# Stepwise changes to a minibinder against a Vibrio GIY-YIG domain-containing protein

The target was a GIY-YIG domain-containing protein from Vibrio.

Target sequence: MNTKQLLQSAEKQLRIADRHQPFAVNWRSNFPHGGGVYVIWESGTPVYVGETSGVHSRMGDLMRPVNHAFTKKVGIENEISDLDLLRQYISDTYQISFIGVDFGRSEIEEYLILRWRKTLINKPTTRLLKGEQYTWVEAVYQTVQE

Starting binder sequence: QPLFNEFPFQLHMLRMLVARLRREGNTKGASEISAIEKRFKASGDPNALTKDEIRLANRYARQ

The two are predicted to dock like this:
């Protein structure tokens, strides 16, 4: 299996994984404490991708705009400054899925940010800003095949 | 059960990191991760990466 196929498999698993309603009662209990990649969905459309060493902890960051860029941007774009209203809006509008990954999280995140760039609100990664994403993918593919 | 902690995926991701670090001229990082990759490959065990090895690999990956 080559690099592209492995990354496409991660994409497939994130699409078929269970979707969780943010901010529901005990909603964070669905998320492991280990590392992973998560996706925030709006009606089947990916709108945010993140990687983290602690998925459970990172989900807590979503509850306040100061702690997570997604929450901040949603508040600004929808002109919602009240925290309770912002949380209710997010809870009603978005769903979250994840995969558990100890290592390779940055590579999966970079791949998905490039692939879904048309619908994501993510800032480009440093590697994407430098235009290096294709170069490292092909170099690694050639090395693994040997 | 984490699908992406499987031995083939983890081994492949270590190799990707080594190649990236070499391309960027980070020879110290490339050497450190290459040593981890060779030991992990020889083990054949998906659980052989230690907590410290995972942490080091992720630190380089985020650079």

All structures and binding effects described here came from computation, and none was measured.

## Step 1: arginine in place of Asn5, isoleucine of Phe9, glutamate of Arg20 and arginine of Gln63

Given these four changes, the binder was predicted to bind the target worse. Positions 9 and 20 lay in its first helix and the others in loops. Neither design could be placed reliably on the target, so contacts offered no explanation. The starting design remained the parent, the best design so far and the basis of the next step.

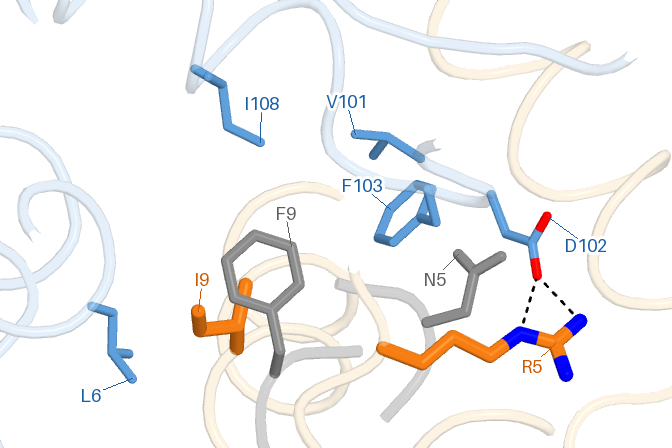
Isoleucine in place of Phe9 and arginine of Asn5 (old side chains gray, new orange), with target Leu6, Val101, Asp102, Phe103 and Ile108 in blue. Here and below, any dashes link polar atoms that lie close in one sampled model; the description keeps to bonds found in a majority of the models.

## Step 2: leucine in place of Arg23

Our model estimated that leucine in place of Arg23 did not appreciably change binding. The first helix lost a positive charge, but the binder's placement stayed uncertain, and the parent was kept.

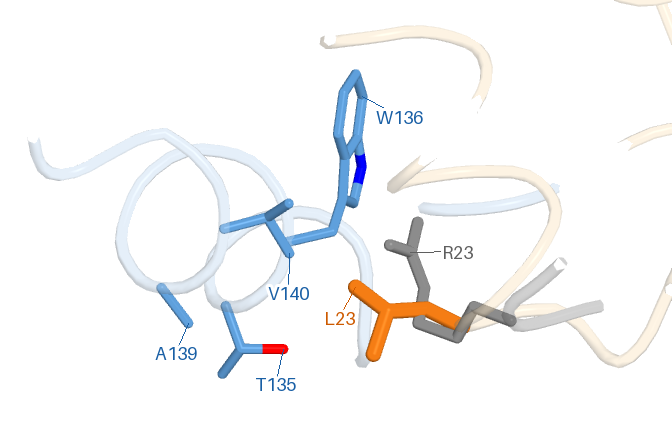
Leucine in place of Arg23, with target Thr135, Trp136, Ala139 and Val140.

## Step 3: asparagine in place of Met13

Introducing asparagine here was expected to make binding weaker. A short polar side chain replaced a flexible hydrophobic one in the first helix, though without a dependable pose no lost contact could be identified. Met13 stayed.

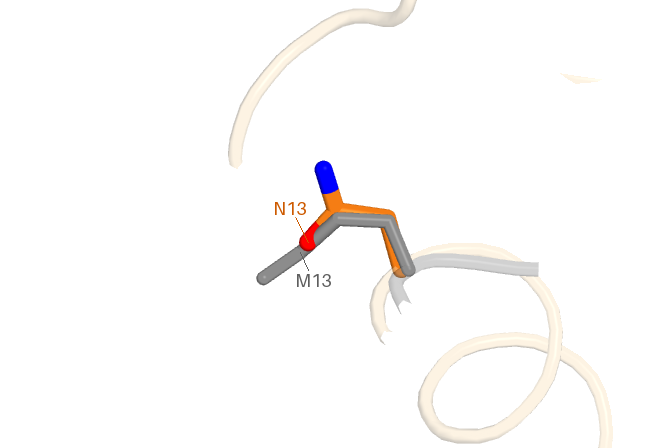
Asparagine in place of Met13, with the binders superposed.

## Step 4: leucine in place of Phe9, glutamine of Met13, phenylalanine of Arg15 and asparagine of Arg62

In summary, these changes were a predicted setback. Three fell in the first helix and one in the third. The binding mode was still unresolved, leaving the cause unknown, and the set was discarded.

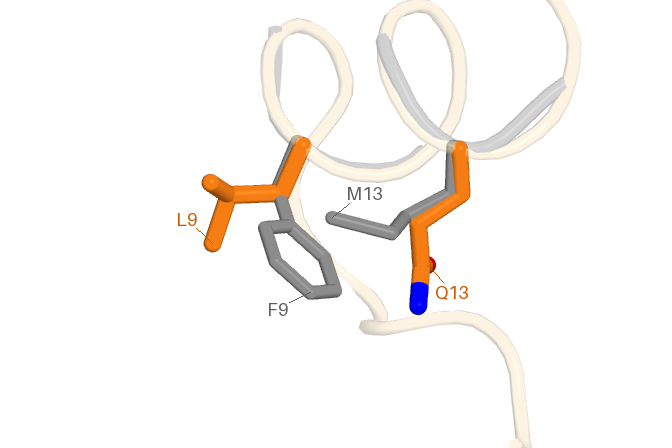
Leucine in place of Phe9 and glutamine of Met13, with the binders superposed.

## Step 5: valine in place of His12 and Leu14, and tryptophan of Glu24 and Ala57

With these changes, the modelled complex seemed more loosely bound. Two β-branched residues and two bulky rings entered the helices together, but neither design had a settled position from which to judge their contacts. The parent was retained.

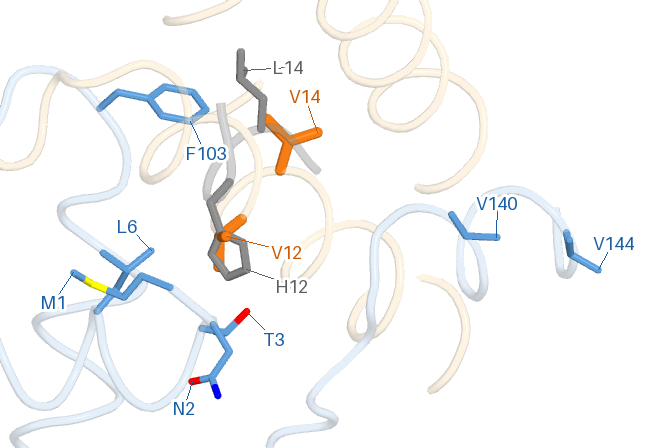
Valine in place of His12 and Leu14, with target residues including Thr3, Leu6 and Phe103.

## Step 6: alanine in place of Arg23

Given alanine here, the binder was expected to bind the target about as well as before. As with leucine, losing the charge mattered little in a binder that had no well-defined site. Arg23 stayed.

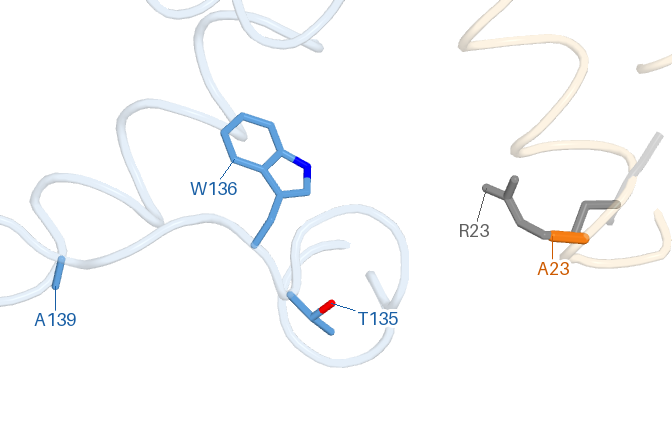
Alanine in place of Arg23, with target Thr135, Trp136 and Ala139.

## Step 7: asparagine in place of Met16, lysine of Glu24, aspartate of Asn58 and lysine of Arg59

Our model estimated that these changes boosted binding, and the variant became the parent. For the first time the binder took a well-defined position. Asn16, in its first helix, hydrogen-bonded to target Thr3, and Asp58, in its third, formed a salt bridge with target Arg105. Neither lysine made a consistent contact. The two polar pairings plausibly fixed the orientation of the helices, although no change was tested alone.

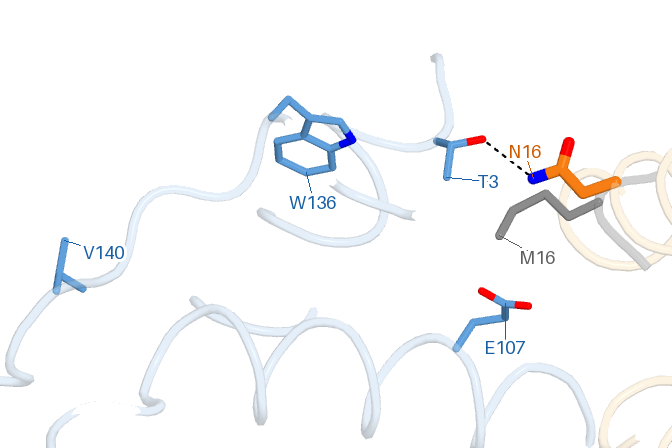
Asparagine in place of Met16, with target Thr3, Glu107, Trp136 and Val140.

## Step 8: proline in place of Lys51

Adding this proline was predicted to make binding weaker. Neither residue engaged the target consistently, yet the binder sat differently. Proline restricts the backbone and may have disturbed the third helix. The change was dropped.

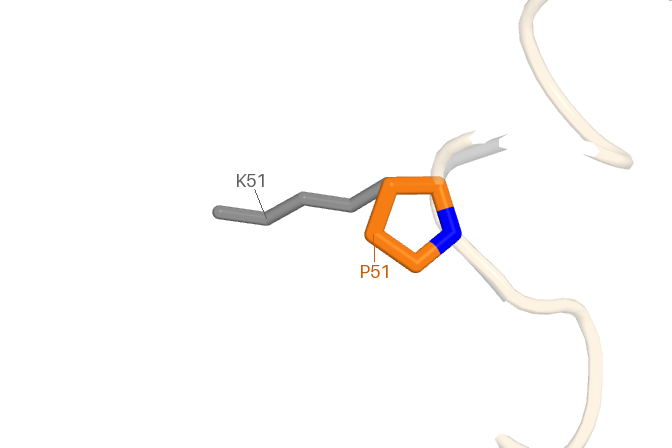
Proline in place of Lys51, with the binders superposed.

## Step 9: isoleucine in place of Pro2, asparagine of Phe4, glutamine of Phe9 and serine of Met13

This set amounted to a large predicted setback and was rejected. In the parent, loop residue Pro2 rested on target Phe98, and Phe4 grazed target Gly100 and Val101. From the first helix, Phe9 nestled among target Leu6, Leu7, Val101, Gly104 and Ile108, while Met13 lay against target Phe103, Gly104 and Glu107. The variant had no reliable placement, probably because polar side chains suited this largely hydrophobic surface poorly.

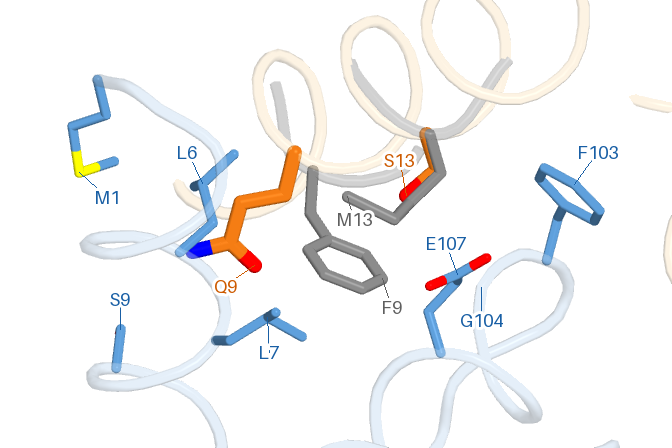
Glutamine in place of Phe9 and serine of Met13, overlaid beside target residues including Leu6, Leu7 and Phe103.

## Step 10: histidine in place of Phe7, arginine of Lys38 and Lys41, and proline of Lys51

With these changes, the modelled complex seemed far more loosely bound, and its arrangement became uncertain. The original residues, spread over all three helices, had no persistent target contacts to lose. Pro51, already unfavorable alone, may have contributed through the fold. None was kept.

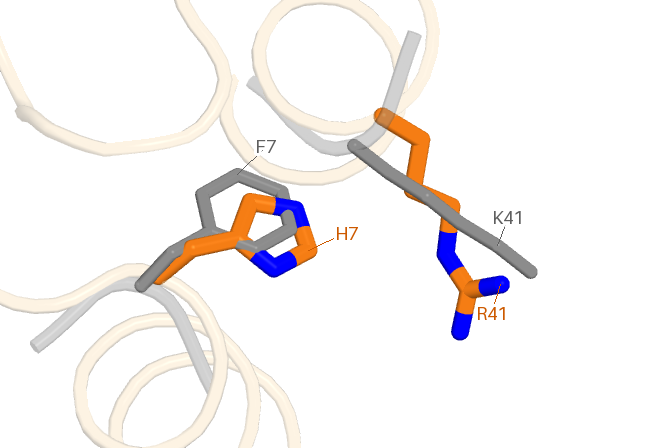
Arginine in place of Lys41 and histidine of Phe7, with the binders superposed.

## Step 11: tryptophan in place of Arg20

Given tryptophan here, the binder was predicted to bind far worse. Arg20, in the first helix, had been near target Arg127, so removing its charge might have relieved repulsion. Instead, the binder lost its defined position. The contacts did not explain this, though the large ring may have been hard to accommodate. Arg20 stayed.

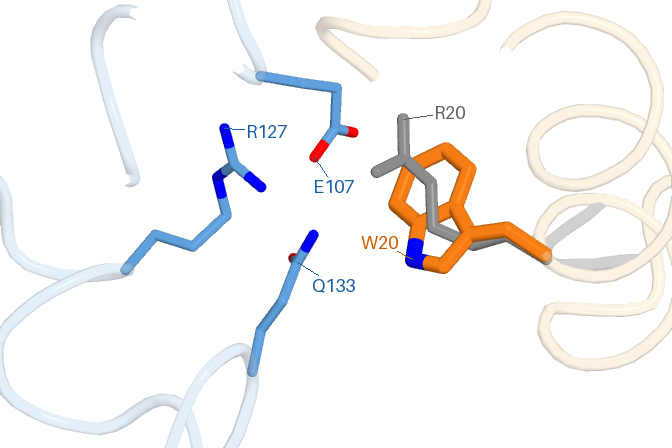
Tryptophan in place of Arg20, overlaid beside target Glu107, Arg127 and Gln133.

## Step 12: valine in place of Gln10, leucine of Arg20, valine of Leu49 and tyrosine of Asp58

Our model estimated that these changes greatly diminished binding, and it found no trustworthy pose. Gln10, in the first helix, had hydrogen-bonded to the backbone of target Phe103, a residue that loop residue Leu49 only brushed. Valine's side chain could not supply that bond, nor could tyrosine replace the salt bridge to target Arg105. Either loss may have mattered, and the parent was kept.

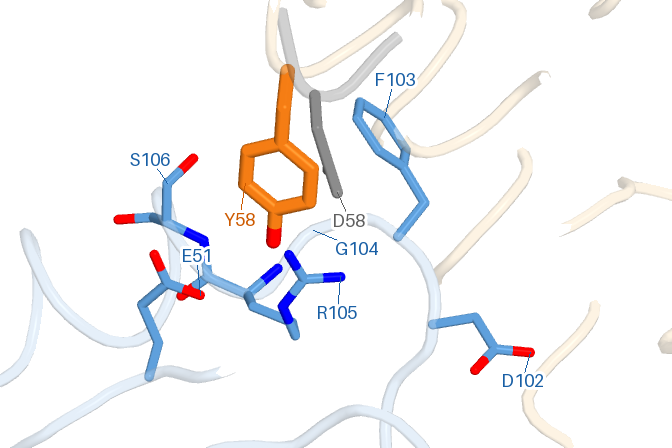
Tyrosine in place of Asp58, overlaid beside target residues including Asp102, Phe103 and Arg105.

## Step 13: valine in place of His12

Introducing this valine alone was expected to make binding tighter, and it was carried forward. His12, in the first helix, had contacted target Asn2, Thr3 and Leu6 and hydrogen-bonded to Thr3. Valine touched only Leu6, while binder Phe4 gained packing against target Ile108. A compact hydrophobic residue perhaps allowed a fit worth more than the lost hydrogen bonds. The same change had belonged to an unfavorable set in step 5, on an earlier parent.

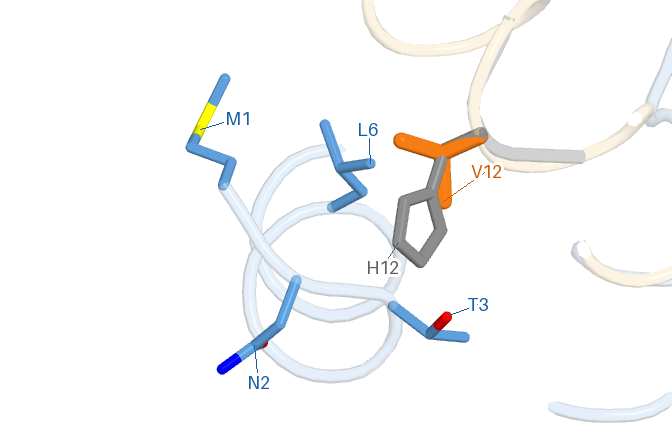
Valine in place of His12, with target Met1, Asn2, Thr3 and Leu6.

## Step 14: methionine in place of Gln1, leucine of Phe9, methionine of Val12 and histidine of Ile54

Overall, these changes were a large predicted setback and were discarded. Gln1 had leaned on target Phe98, Phe9 on target Leu6, Gly104 and Ile108, Val12 on target Leu6, and Ile54 on target Asp102. The variant could not be placed with confidence. Positions 9 and 12 stayed hydrophobic, so shape may have mattered there, but the four effects were inseparable.

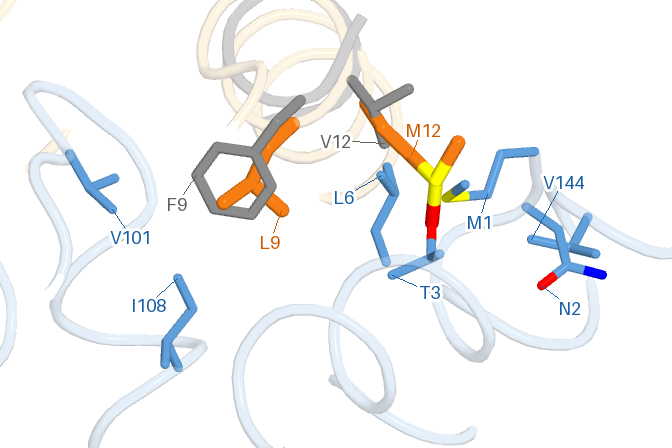
Leucine in place of Phe9 and methionine of Val12, with target residues including Leu6, Val101 and Ile108.

## Step 15: alanine in place of Pro8

With alanine here, the modelled complex seemed far more tightly bound, and this design became the parent. Both residues, early in the first helix, only skimmed target Leu6. The differences lay in the preceding loop. Binder Leu3 left target Gly100, packed against target Lys12 and Ile16, and hydrogen-bonded through its backbone to target Gln13. Gln1 lost its contact with target Phe98, and Phe4 its backbone hydrogen bond with target Gly100. Removing proline's constraint probably let the loop settle against the target's helix.

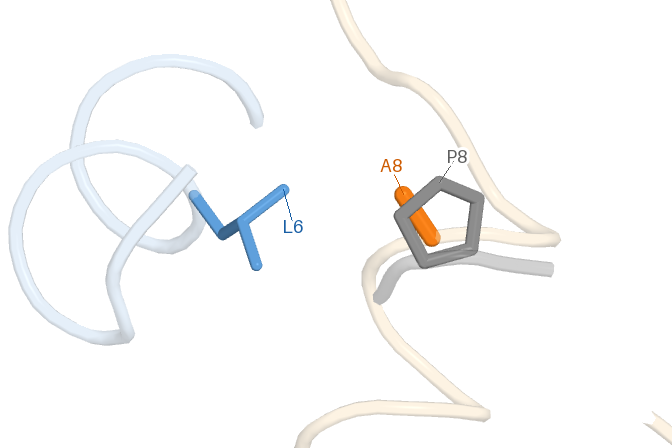
Alanine in place of Pro8, with target Leu6.

## Step 16: tryptophan in place of Gln10

Given this tryptophan, the binder was expected to bind far worse, and its position became indeterminate. Gln10 had packed against target Val101 and hydrogen-bonded to the backbone of target Asp102 and Phe103. A slender amide suited that loop, and a rigid indole presumably could not reproduce its bonds. Gln10 stayed.

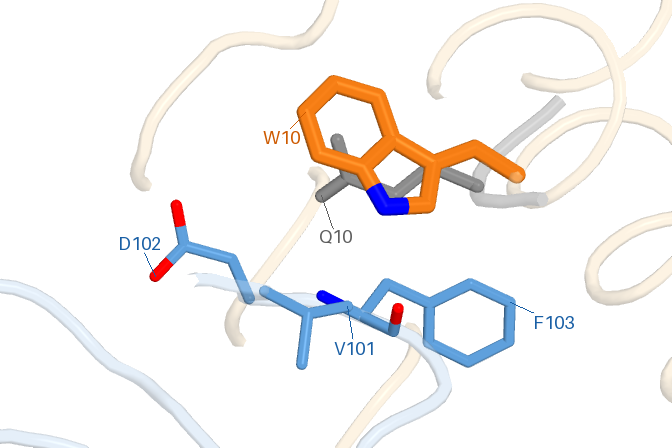
Tryptophan in place of Gln10, with target Val101, Asp102 and Phe103.

## Step 17: lysine in place of Arg62

Our model estimated that lysine here left binding essentially unchanged. Arg62, in the third helix, had approached the like-charged target Arg105, whereas lysine made no lasting contact. Any repulsion relieved was apparently minor, and the parent was retained.

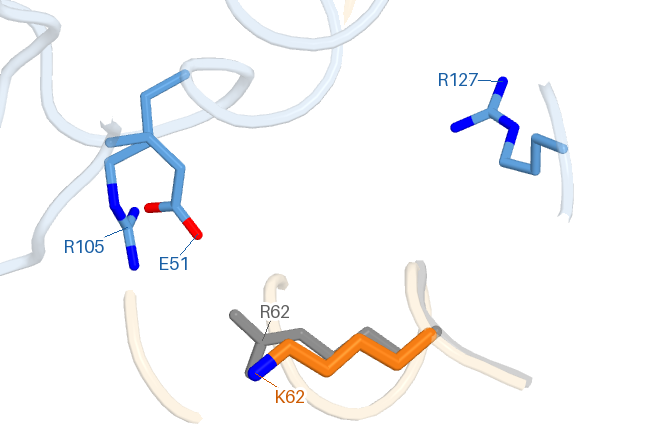
Lysine in place of Arg62, with target Glu51, Arg105 and Arg127.

## Step 18: valine in place of Gln10, isoleucine of Leu49, leucine of Asp58 and glutamate of Ala61

Adding these changes was predicted to make binding much weaker, and none was kept. Val10, Leu58 and Glu61 all contacted target Phe103, but Gln10's hydrogen bonds and Asp58's salt bridge were gone, and Glu61 lay near the like-charged target Glu107. Binder positions 17 and 49 lost touch with target Phe103, and Phe9 with target Leu7. New hydrophobic contact apparently did not compensate for the matched polar pairs.

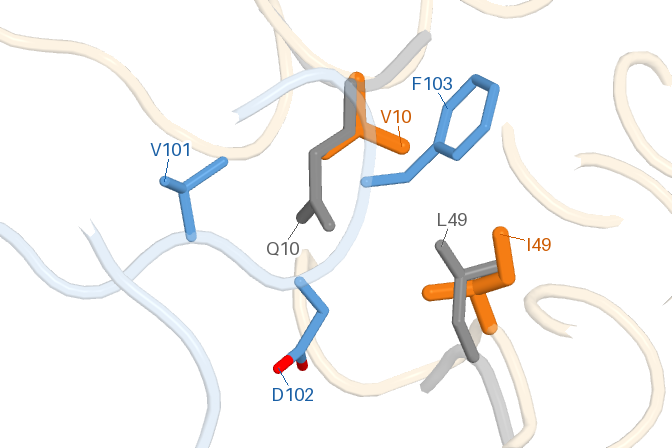
Valine in place of Gln10 and isoleucine of Leu49, with target Val101, Asp102 and Phe103.

## Step 19: glutamine in place of Arg15, glutamate of Lys24, threonine of Ile54 and glutamate of Asp58

Taken together, these changes were a predicted setback and were dropped. The binder shifted, and Thr54 lacked isoleucine's contact with target Asp102. Glu58 kept the negative charge but not the salt bridge, lying instead against target Phe103 and near the acidic Asp102, so side-chain length may have mattered. Positions 15 and 24 made no regular contact in either design.

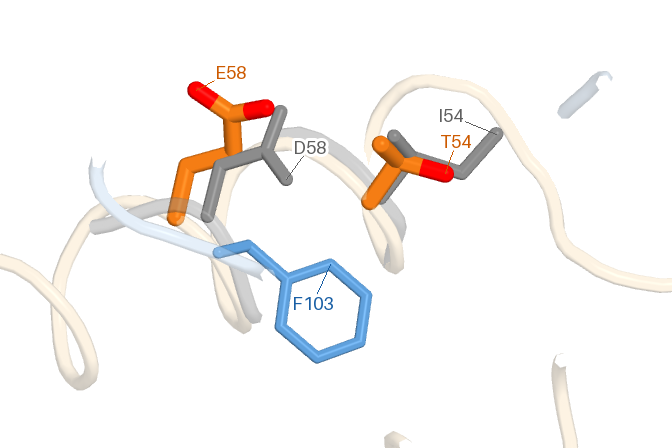
Glutamate in place of Asp58 and threonine of Ile54, overlaid beside target Phe103.

## The final design

The best design came from step 15 and was predicted to bind far better than the start, with a confidently modelled interface. It carried Ala8, Val12, Asn16, Lys24, Asp58 and Lys59.

Final binder sequence: QPLFNEFAFQLVMLRNLVARLRRKGNTKGASEISAIEKRFKASGDPNALTKDEIRLADKYARQ

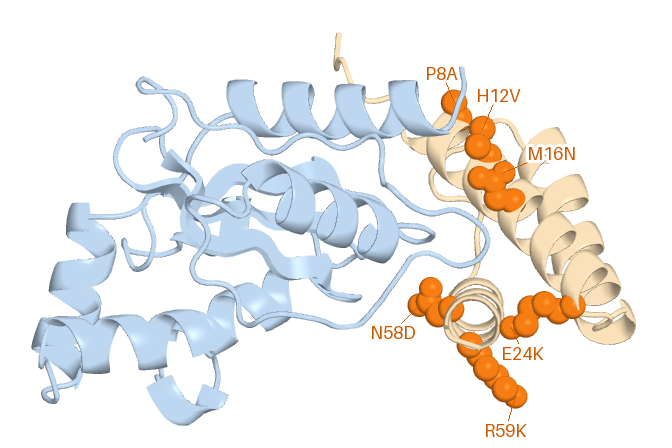
The final complex, with the target pale blue, the binder pale orange and side chains differing from the start as orange spheres.

## What the predictions favored

The predictions favored hydrophobic coverage of the target's N-terminal helix and the segment from Ile99 to Ile108. Binder Phe4 and Phe9 spanned these regions, Leu3 and Val12 lined the helix, and Met13, Leu14, Leu17, Ala57 and Ala61 surrounded target Phe103. Polar partners completed the interface: Gln10 for the target's loop backbone, Asn16 for target Thr3 and Asp58 for target Arg105. Single changes supported alanine over proline at position 8, glutamine over tryptophan at 10, valine over histidine at 12 and methionine over asparagine at 13. Evidence for Phe4, Phe9, Asn16 and Asp58 came only from contacts and combined changes.

The predictions disfavored tryptophan at position 20 and proline at 51, as well as sets that made the hydrophobic face polar, replaced Phe9 or gave up the salt bridge to target Arg105.